Designing a nanobody against a DUF4279 protein

A tryptophan, with the largest ring system of any side chain, sits on a strand at this binding site, among tyrosines, arginines and acidic residues. The target is a DUF4279 domain-containing protein from Acidobacteriota, possibly just one domain of it, and the binder is a nanobody (VHH). Every structure and binding effect here is inferred by computation, not observed in an experiment.

Target sequence: MSHKYTVEFRIYGKSLDPAAVTADLGLEPCRTVNPGTRRADGRLLEGLWAFDGDPSEAFSGSLEEALRFVLDLLHPLKERILAYRTSAHLVWWCGHFQSSFDGGYTLSAAVLGQLSDFGVEFTVDNYFSESEATAE

Starting nanobody: QVKLEESGGGLVQAGGSLRLSCAASGSTFRSLEMGWFRQAPGKEREFVADITASRGDTYYADSVKGRFTIYRDNYKNTVYLQMNSLKPEDTAVYYCNAWRYHNDKDYWGQGTQVTVSS

Predicted starting complex, target first:
Amino acid sequence: MSHKYTVEFRIYGKSLDPAAVTADLGLEPCRTVNPGTRRADGRLLEGLWAFDGDPSEAFSGSLEEALRFVLDLLHPLKERILAYRTSAHLVWWCGHFQSSFDGGYTLSAAVLGQLSDFGVEFTVDNYFSESEATAE
Amino acid sequence: QVKLEESGGGLVQAGGSLRLSCAASGSTFRSLEMGWFRQAPGKEREFVADITASRGDTYYADSVKGRFTIYRDNYKNTVYLQMNSLKPEDTAVYYCNAWRYHNDKDYWGQGTQVTVSS
Repeated sequence: MSHKYTVEFRIYGKSLDPAAVTADLGLEPCRTVNPGTRRADGRLLEGLWAFDGDPSEAFSGSLEEALRFVLDLLHPLKERILAYRTSAHLVWWCGHFQSSFDGGYTLSAAVLGQLSDFGVEFTVDNYFSESEATAE
Repeated sequence: QVKLEESGGGLVQAGGSLRLSCAASGSTFRSLEMGWFRQAPGKEREFVADITASRGDTYYADSVKGRFTIYRDNYKNTVYLQMNSLKPEDTAVYYCNAWRYHNDKDYWGQGTQVTVSS
């Protein structure tokens, strides 16, 4: 059975311009949404800037290593990133893709300290998915 | 696996007021973008109002600005729609919506009827 993890740092809000965030931070996002767009059902989409640093597949098996990777890329820009919290919502969005009901992840005190120092809300969404093949 | 239960609908005369409530369960309410939509007979469902998860920023359709106010209470896992100065054109089934922004997943309530008589 294999568990997979994703880590994104997200900035989003009703007026957030993702192109401006890219220009400001000099970091290439993995996903953007322009503010003010509506879906066919009328829902108003907020602007989104999402960053994962284009990680190698090797990080997908460890939430700890995926977080370290993104934290290392964002740390030099911390103060500039946090300035967005006055006008936008900032969040660590992590995905945990489970192939079994049992299981989880361990975060070291060092990574927890870095997350705490960053001071941004941390979210893990858990997903259950069935493997097409037998567990490894 | 967010469940939403609306209440507070009913019959009211034009110029009157109603307060709709929507109780959420089955997921962390604090992280959900909450909103209200409405659908009149023979028409498509339309956006009414929403309120963001952490900052409480609000958006309103032009047709309800100044008359409707959306609130959330994160301790009660409930979103409200205060509807004032109601007009016959506000007659519709009102649906509570929860939107998990990060994976673009919607959850919908069953709806509550609001009827505004002239």

Numbering is sequential along each chain, without an antibody scheme. Swaps are always in the binder, and target residues are labelled as such. Each design is built on, and compared with, the running best, initially the starting nanobody.

1. Q: In CDR3, W99 rests on target R43 and L45, and N103 hydrogen-bonds to target Y127. Sort W99M/N103F into one of three predicted bins: stronger binder, weaker binder, or no change. A: Essentially no change. M99 keeps the same partners, while F103 trades the hydrogen bond for contact with target V33, L45 and L48. New hydrophobic packing may offset the lost bond. The starting nanobody remains the running best.

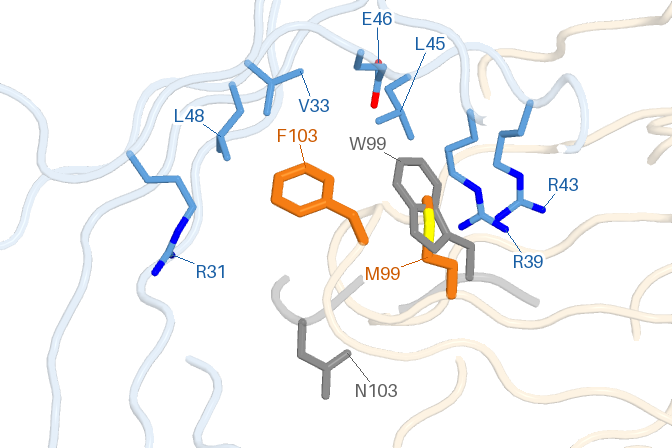
W99M/N103F near target R43, L45, V33 and L48, with old side chains gray, new ones orange and target residues blue. In every panel, a dashed line is a polar contact in that particular model; the text goes by what most predictions agree on, which may be fewer bonds.

2. Q: In CDR2, T58 grazes target K14, and Y59 lies against target K14 and L44. Does T58I/Y59L weaken the predicted interaction? A: Yes, greatly, and no reliable pose emerges. Leucine may be unable to replace the broad tyrosine ring across those two side chains, though T58I could also be responsible.

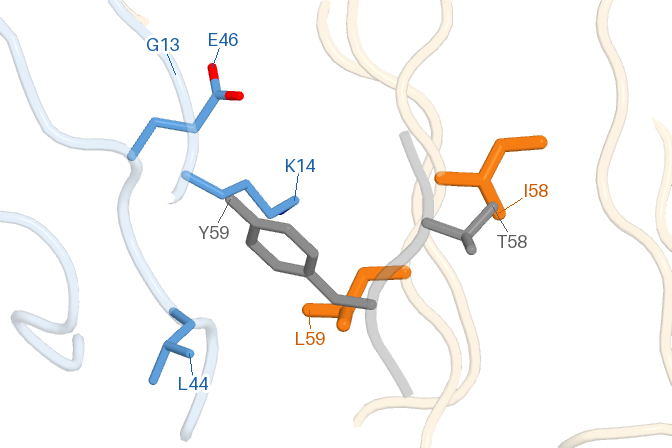
T58I/Y59L beside target K14 and L44.

3. Q: R30 in CDR1 forms a salt bridge with target E121, and T58 only brushes target K14. Is modelled binding impaired by R30E/T58N? A: Yes, impaired, and the binder's placement becomes uncertain. Reversing the charge at 30 would set one acid against another, a plausible cause that cannot be separated from T58N.

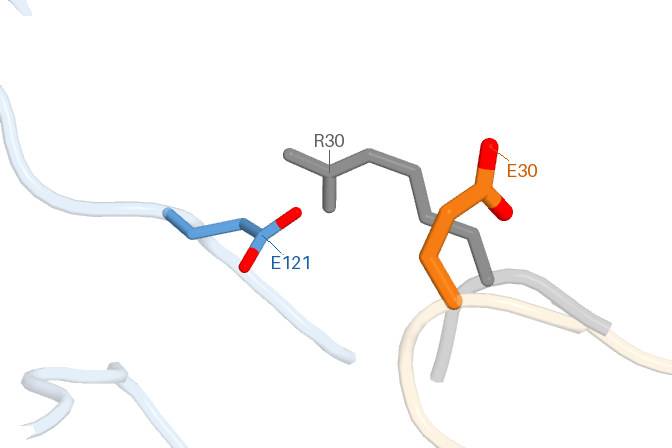
R30E beside target E121.

4. Q: In CDR3, R100 forms a salt bridge with target D125. D106 forms another with target R39 but lies near the like-charged target D41. Characterise the predicted outcome of R100N/D106Y. A: Improved binding. N100 hydrogen-bonds to target D125 and Y106 to target R39. Y101 gains a hydrogen bond to target H89, while H102 gains contact with target V91 but loses a hydrogen bond to target R10. Neutral partners may help here by keeping polar contacts while easing acid-to-acid repulsion. This becomes the running best.

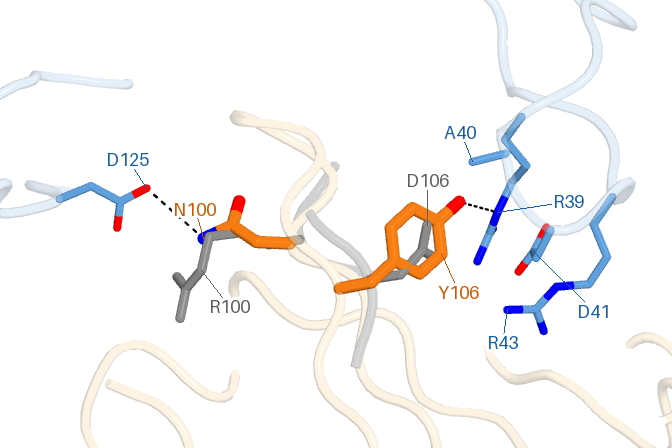
R100N/D106Y with target D125, R39 and D41.

5. Q: In CDR3, Y101 lies against target Y12 and H89, hydrogen-bonding to H89 and, through backbone, to Y12. N103 touches target W93 and hydrogen-bonds to target Y127. Is Y101F/N103T predicted to give a stronger binder, a weaker binder, or no change? A: A much weaker binder, with no dependable pose. Phenylalanine lacks the tyrosine hydroxyl and threonine has less reach than asparagine, so two polar links may fail together. Design 1 tolerated losing N103, but with a large ring in its place.

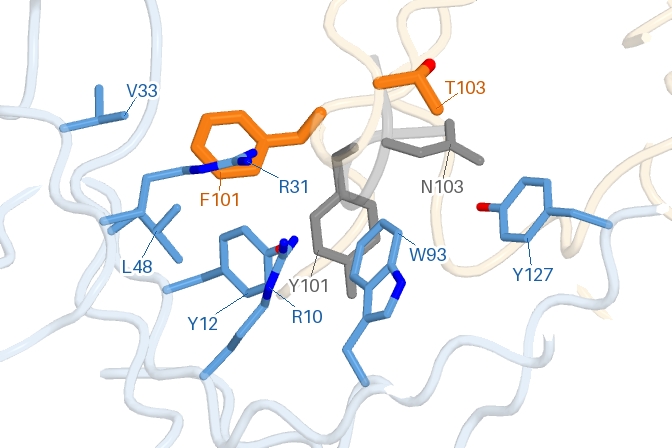
Y101F/N103T among target Y12, W93 and Y127.

6. Q: E33 in CDR1 now forms a salt bridge with target R39, while R55 in CDR2 only skims target residues R85 to H89. Does E33R/R55L weaken the computed interaction? A: No, the interaction tightens. R33 hydrogen-bonds to the backbone of target L44, despite lying near the positive target R43, and L55 settles against target A88 and H89. Y101 loses its hydrogen bond to target H89. Arginine's reach and leucine's compact nonpolar surface probably suit these spots, though their shares are unknown. Both swaps enter the running best.

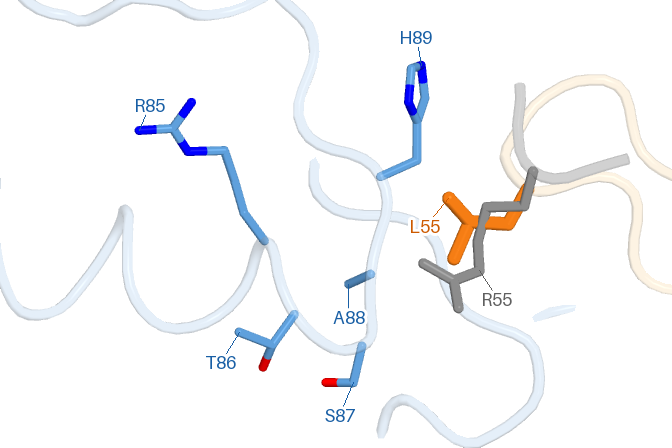
R55L along target R85, T86, S87, A88 and H89.

7. Q: L55 contacts target A88 and H89, while Y106 leans on target R39 and hydrogen-bonds to it. Is predicted binding impaired by L55I/Y106F? A: Yes, impaired. I55 keeps only target A88, and F106 lies against target R39 and R43 without the hydrogen bond. The missing hydroxyl may matter, as may isoleucine's branching closer to the backbone.

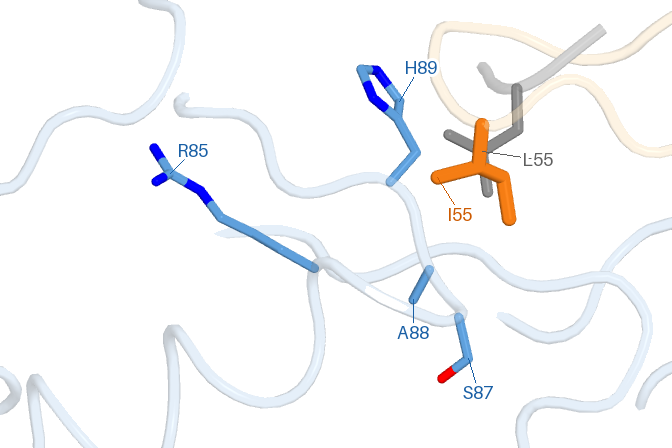
L55I near target A88 and H89.

8. Q: R33 bonds to the backbone of target L44. S54 in CDR2 hydrogen-bonds to target E46 and touches target H89, and W99 covers target R43 and L45. Characterise the modelled outcome of R33A/S54A/W99Y. A: Severely impaired binding, without a trustworthy pose. The alanines remove two hydrogen-bonding side chains and tyrosine offers a smaller ring, so the loss cannot be pinned on any one swap.

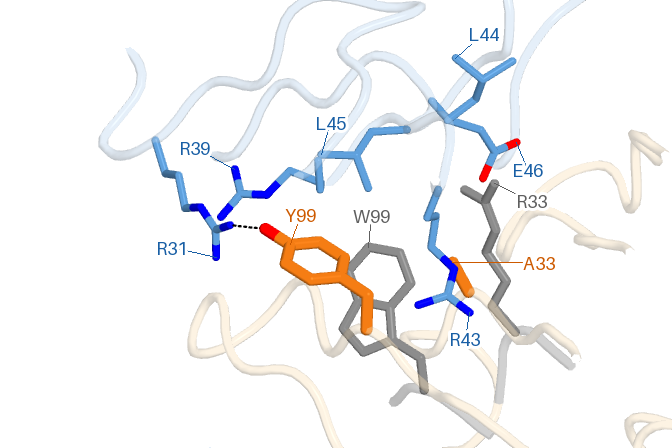
R33A and W99Y near target R43, L44 and L45.

9. Q: L55 sits against target A88 and H89, and Y101 against target Y12. Sort L55W/Y101L by its prediction: stronger binder, weaker binder, or no change. A: Weaker binder. W55 leaves target A88 for target Y12, E46 and H89, hydrogen-bonding to E46, and L101 touches target Y12 and W93. Meanwhile D57 loses target K14, and H102 loses its backbone hydrogen bond to target R10. The bulky tryptophan may gain its contacts by displacing its neighbours, and losing the ring at 101 may add to the cost.

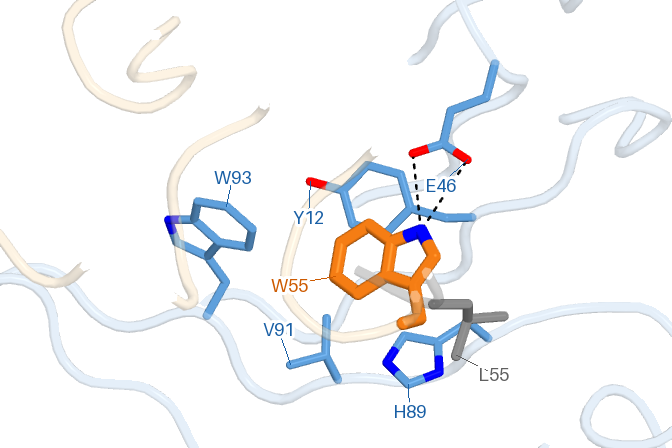
L55W near target Y12, E46 and H89, with the old binder laid onto the new pose.

10. Q: R33 reaches the backbone of target L44, and L55 meets target A88 and H89. Does R33N/L55F weaken the predicted interaction? A: Yes, by a wide margin. N33 merely grazes target R43, while F55 keeps both of leucine's partners and adds target S87. Since packing at 55 survives, the likelier cause is that asparagine is too short to make the backbone bond.

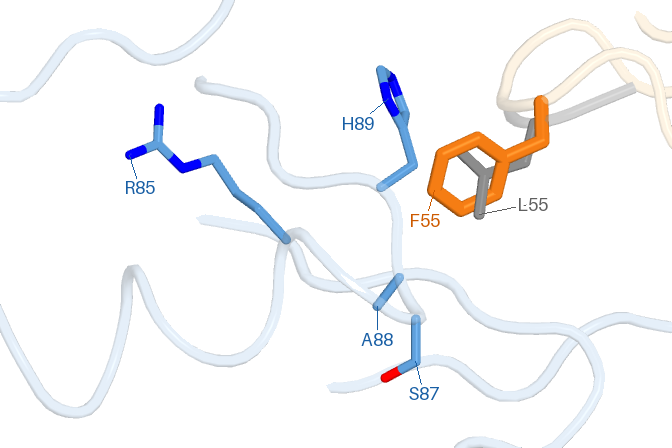
L55F against target S87, A88 and H89.

11. Q: In CDR2, L55 rests on target A88 and H89, while D57 touches target K14 and lies near the like-charged target E46. Is computed binding impaired by L55D/D57L? A: Yes, heavily, and the model finds no convincing pose. Exchanging these side chains would press a charge against an alanine and take an acid away from a lysine. Either could outweigh any relief of repulsion.

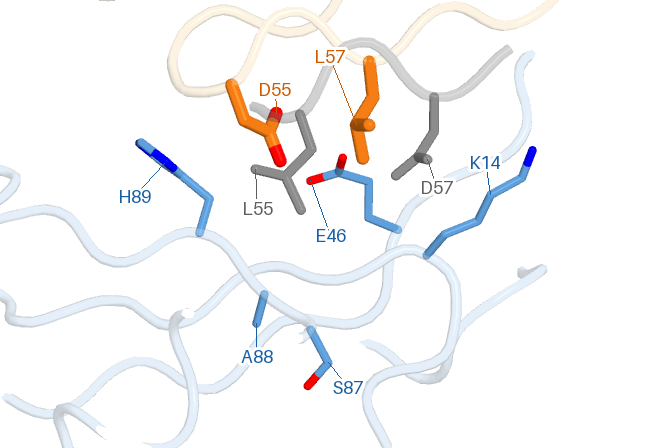
L55D/D57L near target K14, E46, A88 and H89.

12. Q: T52 in CDR2 touches target E46, D57 touches target K14, and Y106 hydrogen-bonds to target R39. Characterise the predicted outcome of T52I/D57E/Y106L. A: Greatly impaired binding. I52 still meets target E46, but E57 loses target K14 while staying near that acid, and L106 hardly reaches target R39 or R43. Favorable contacts fade while a repulsion remains, which may explain the drop.

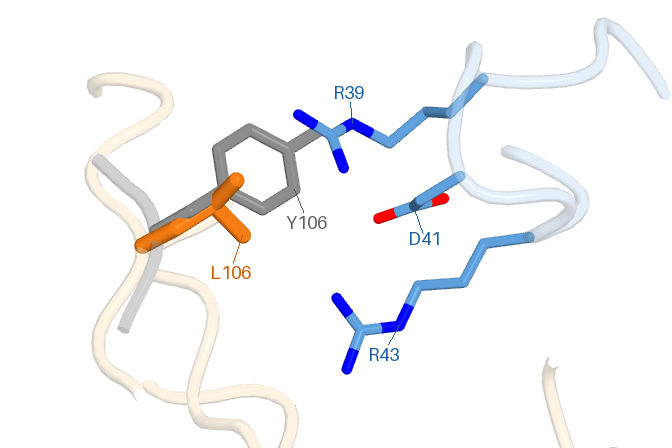
Y106L near target R39, D41 and R43.

13. Q: R33 hydrogen-bonds to the backbone of target L44, and Y106 to target R39. Where do the predictions put R33W/Y106F: stronger binder, weaker binder, or no change? A: A far weaker binder. W33 lies against target E46 and F106 against target R39, with both hydrogen bonds gone. Ring contact seems a poor substitute for them. Design 7 also carried Y106F and fell less, which points tentatively to position 33.

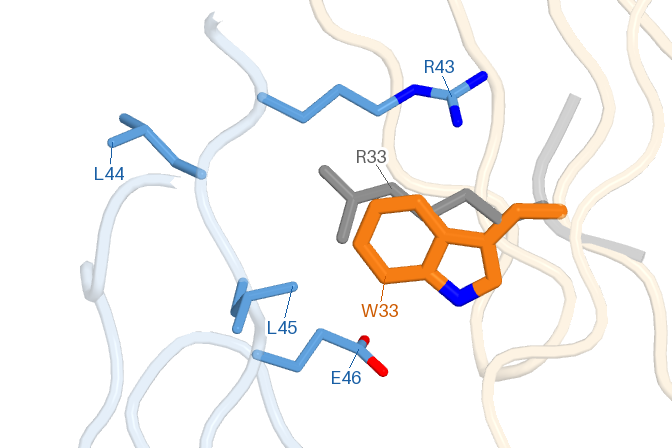
R33W among target R43, L44, L45 and E46.

14. Q: L55 contacts target A88 and H89, and D104 in CDR3 forms a salt bridge with target R39. Does L55H/D104N weaken the modelled interaction? A: Yes, sharply. H55 shifts to target S87 and A88, and N104 makes no lasting contact. H102 also loses its hold on target R10 and Y12. The D104 salt bridge may steady this whole stretch of CDR3, although L55H could contribute.

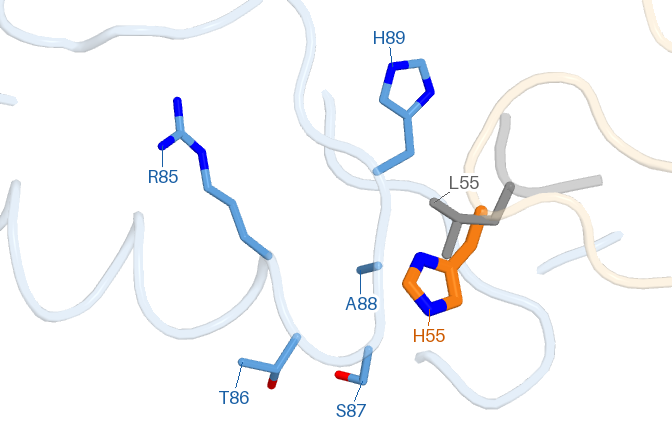
L55H beside target S87, A88 and H89.

15. Q: In CDR2, D50 forms a salt bridge with target R43, S54 meets target E46 and H89, and T58 has a backbone hydrogen bond to target K14. Is predicted binding impaired by D50P/S54L/T58H? A: Yes, badly, and no pose can be trusted. Proline removes a charge and may distort the backbone, while leucine may crowd the space at 54. These three swaps cannot be disentangled.

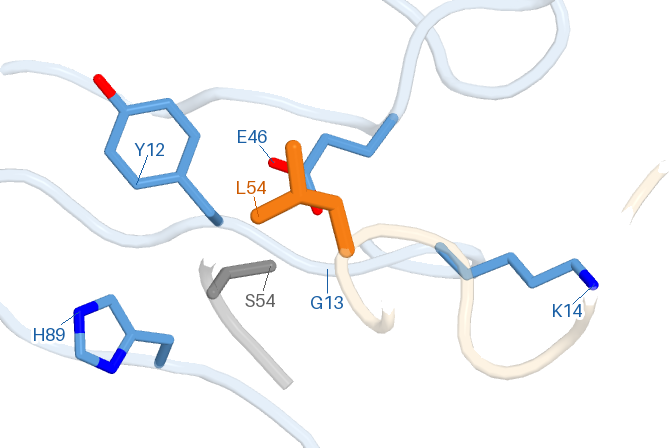
S54L near target E46 and H89, with the variant laid onto the earlier design's pose.

16. Q: S54 hydrogen-bonds to target E46 and touches target H89, N100 now scarcely reaches target D125, and Y106 bonds to target R39. Characterise the computed outcome of S54A/N100R/Y106D. A: Improved binding. A54 keeps target H89, R100 restores the salt bridge with target D125, and D106 pairs with target R43, which D50 releases. R33 no longer sits close to that arginine's charge, and Y101 regains its bond to target H89. This undoes design 4, yet both steps improve the prediction. Context may explain it: with R33 present, an acid at 106 could help balance the nearby positive charges. S54A may also contribute. All three swaps join the running best.

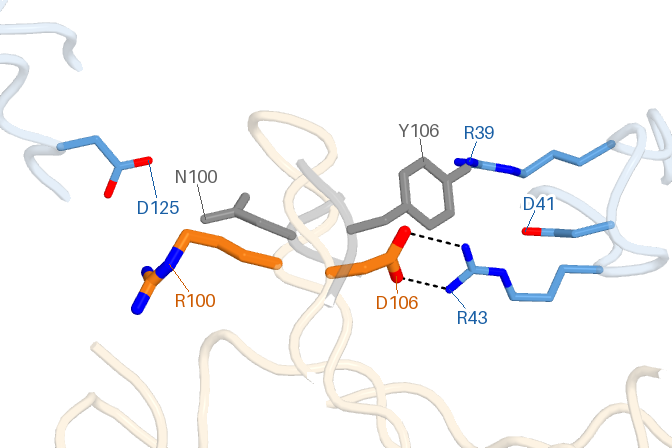
N100R/Y106D with target D125, R39, D41 and R43.

17. Q: W99 spans target R39, R43 and L45, while Y101 lies on target Y12 and hydrogen-bonds to target H89. Sort W99Y/Y101F into its predicted bin: stronger binder, weaker binder, or no change. A: Weaker binder. Y99 retains only target L45, and F101 touches target Y12 and L48 but loses the hydrogen bond. Framework F47 also leaves target G42. Reduced coverage of the arginines and the missing hydroxyl are both plausible causes.

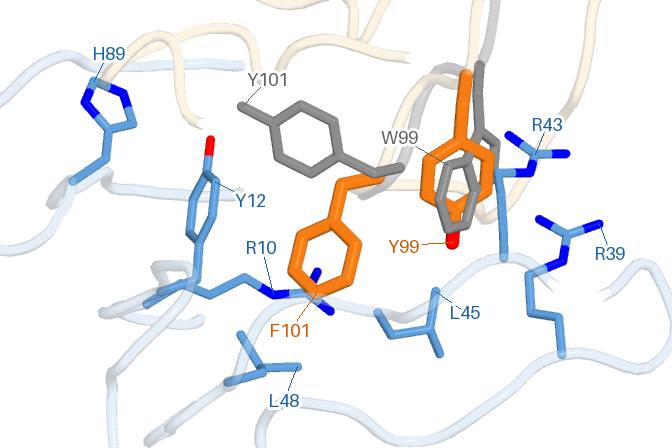
W99Y/Y101F near target Y12, R39, R43, L45 and H89.

Design 16 is the overall best. It differs from the start by E33R/S54A/R55L, is predicted to bind far better, and has a confidently modelled interface.

Final nanobody: QVKLEESGGGLVQAGGSLRLSCAASGSTFRSLRMGWFRQAPGKEREFVADITAALGDTYYADSVKGRFTIYRDNYKNTVYLQMNSLKPEDTAVYYCNAWRYHNDKDYWGQGTQVTVSS

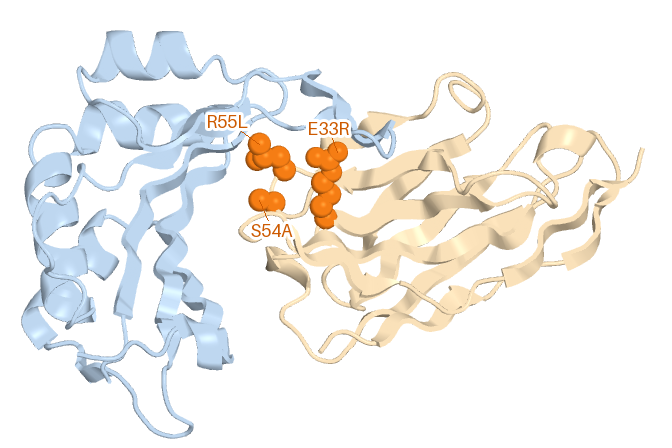
The final complex, with the target pale blue, the binder pale orange and the side chains that differ from the start as orange spheres.

What does this target want from a binder? Along target R39 to E46, the predictions favor a long hydrogen-bond donor, R33, reaching the backbone of target L44, and an acid, D104, facing target R39. W99 covers the arginines and target L45, with methionine tolerated in one pairing, and framework F37 and F47 add packing alongside. Positions 100 and 106 depend on context: neutral polar residues do well early, but the best design pairs R100 with target D125 and D106 with target R43.

On the target's strands, the predictions favor keeping Y101 against target Y12 and H89, and H102 against target R10, Y12, V91 and W93, with N103 bonding to target Y127. Near target A88 and H89 they favor modest nonpolar side chains, A54 and L55. D57 and Y59 stay beside target K14, and R30 stays opposite target E121.

The changes that accompany weaker predicted binding are replacing R33, putting a ring, an acid or isoleucine at 55, removing the hydroxyl at 101, placing tyrosine at 99, neutralising D104, and making 106 purely hydrophobic. Replacing R30, D57 or Y59 also fares poorly. Because every design combines swaps, these are computed trends, and no single swap's effect is established.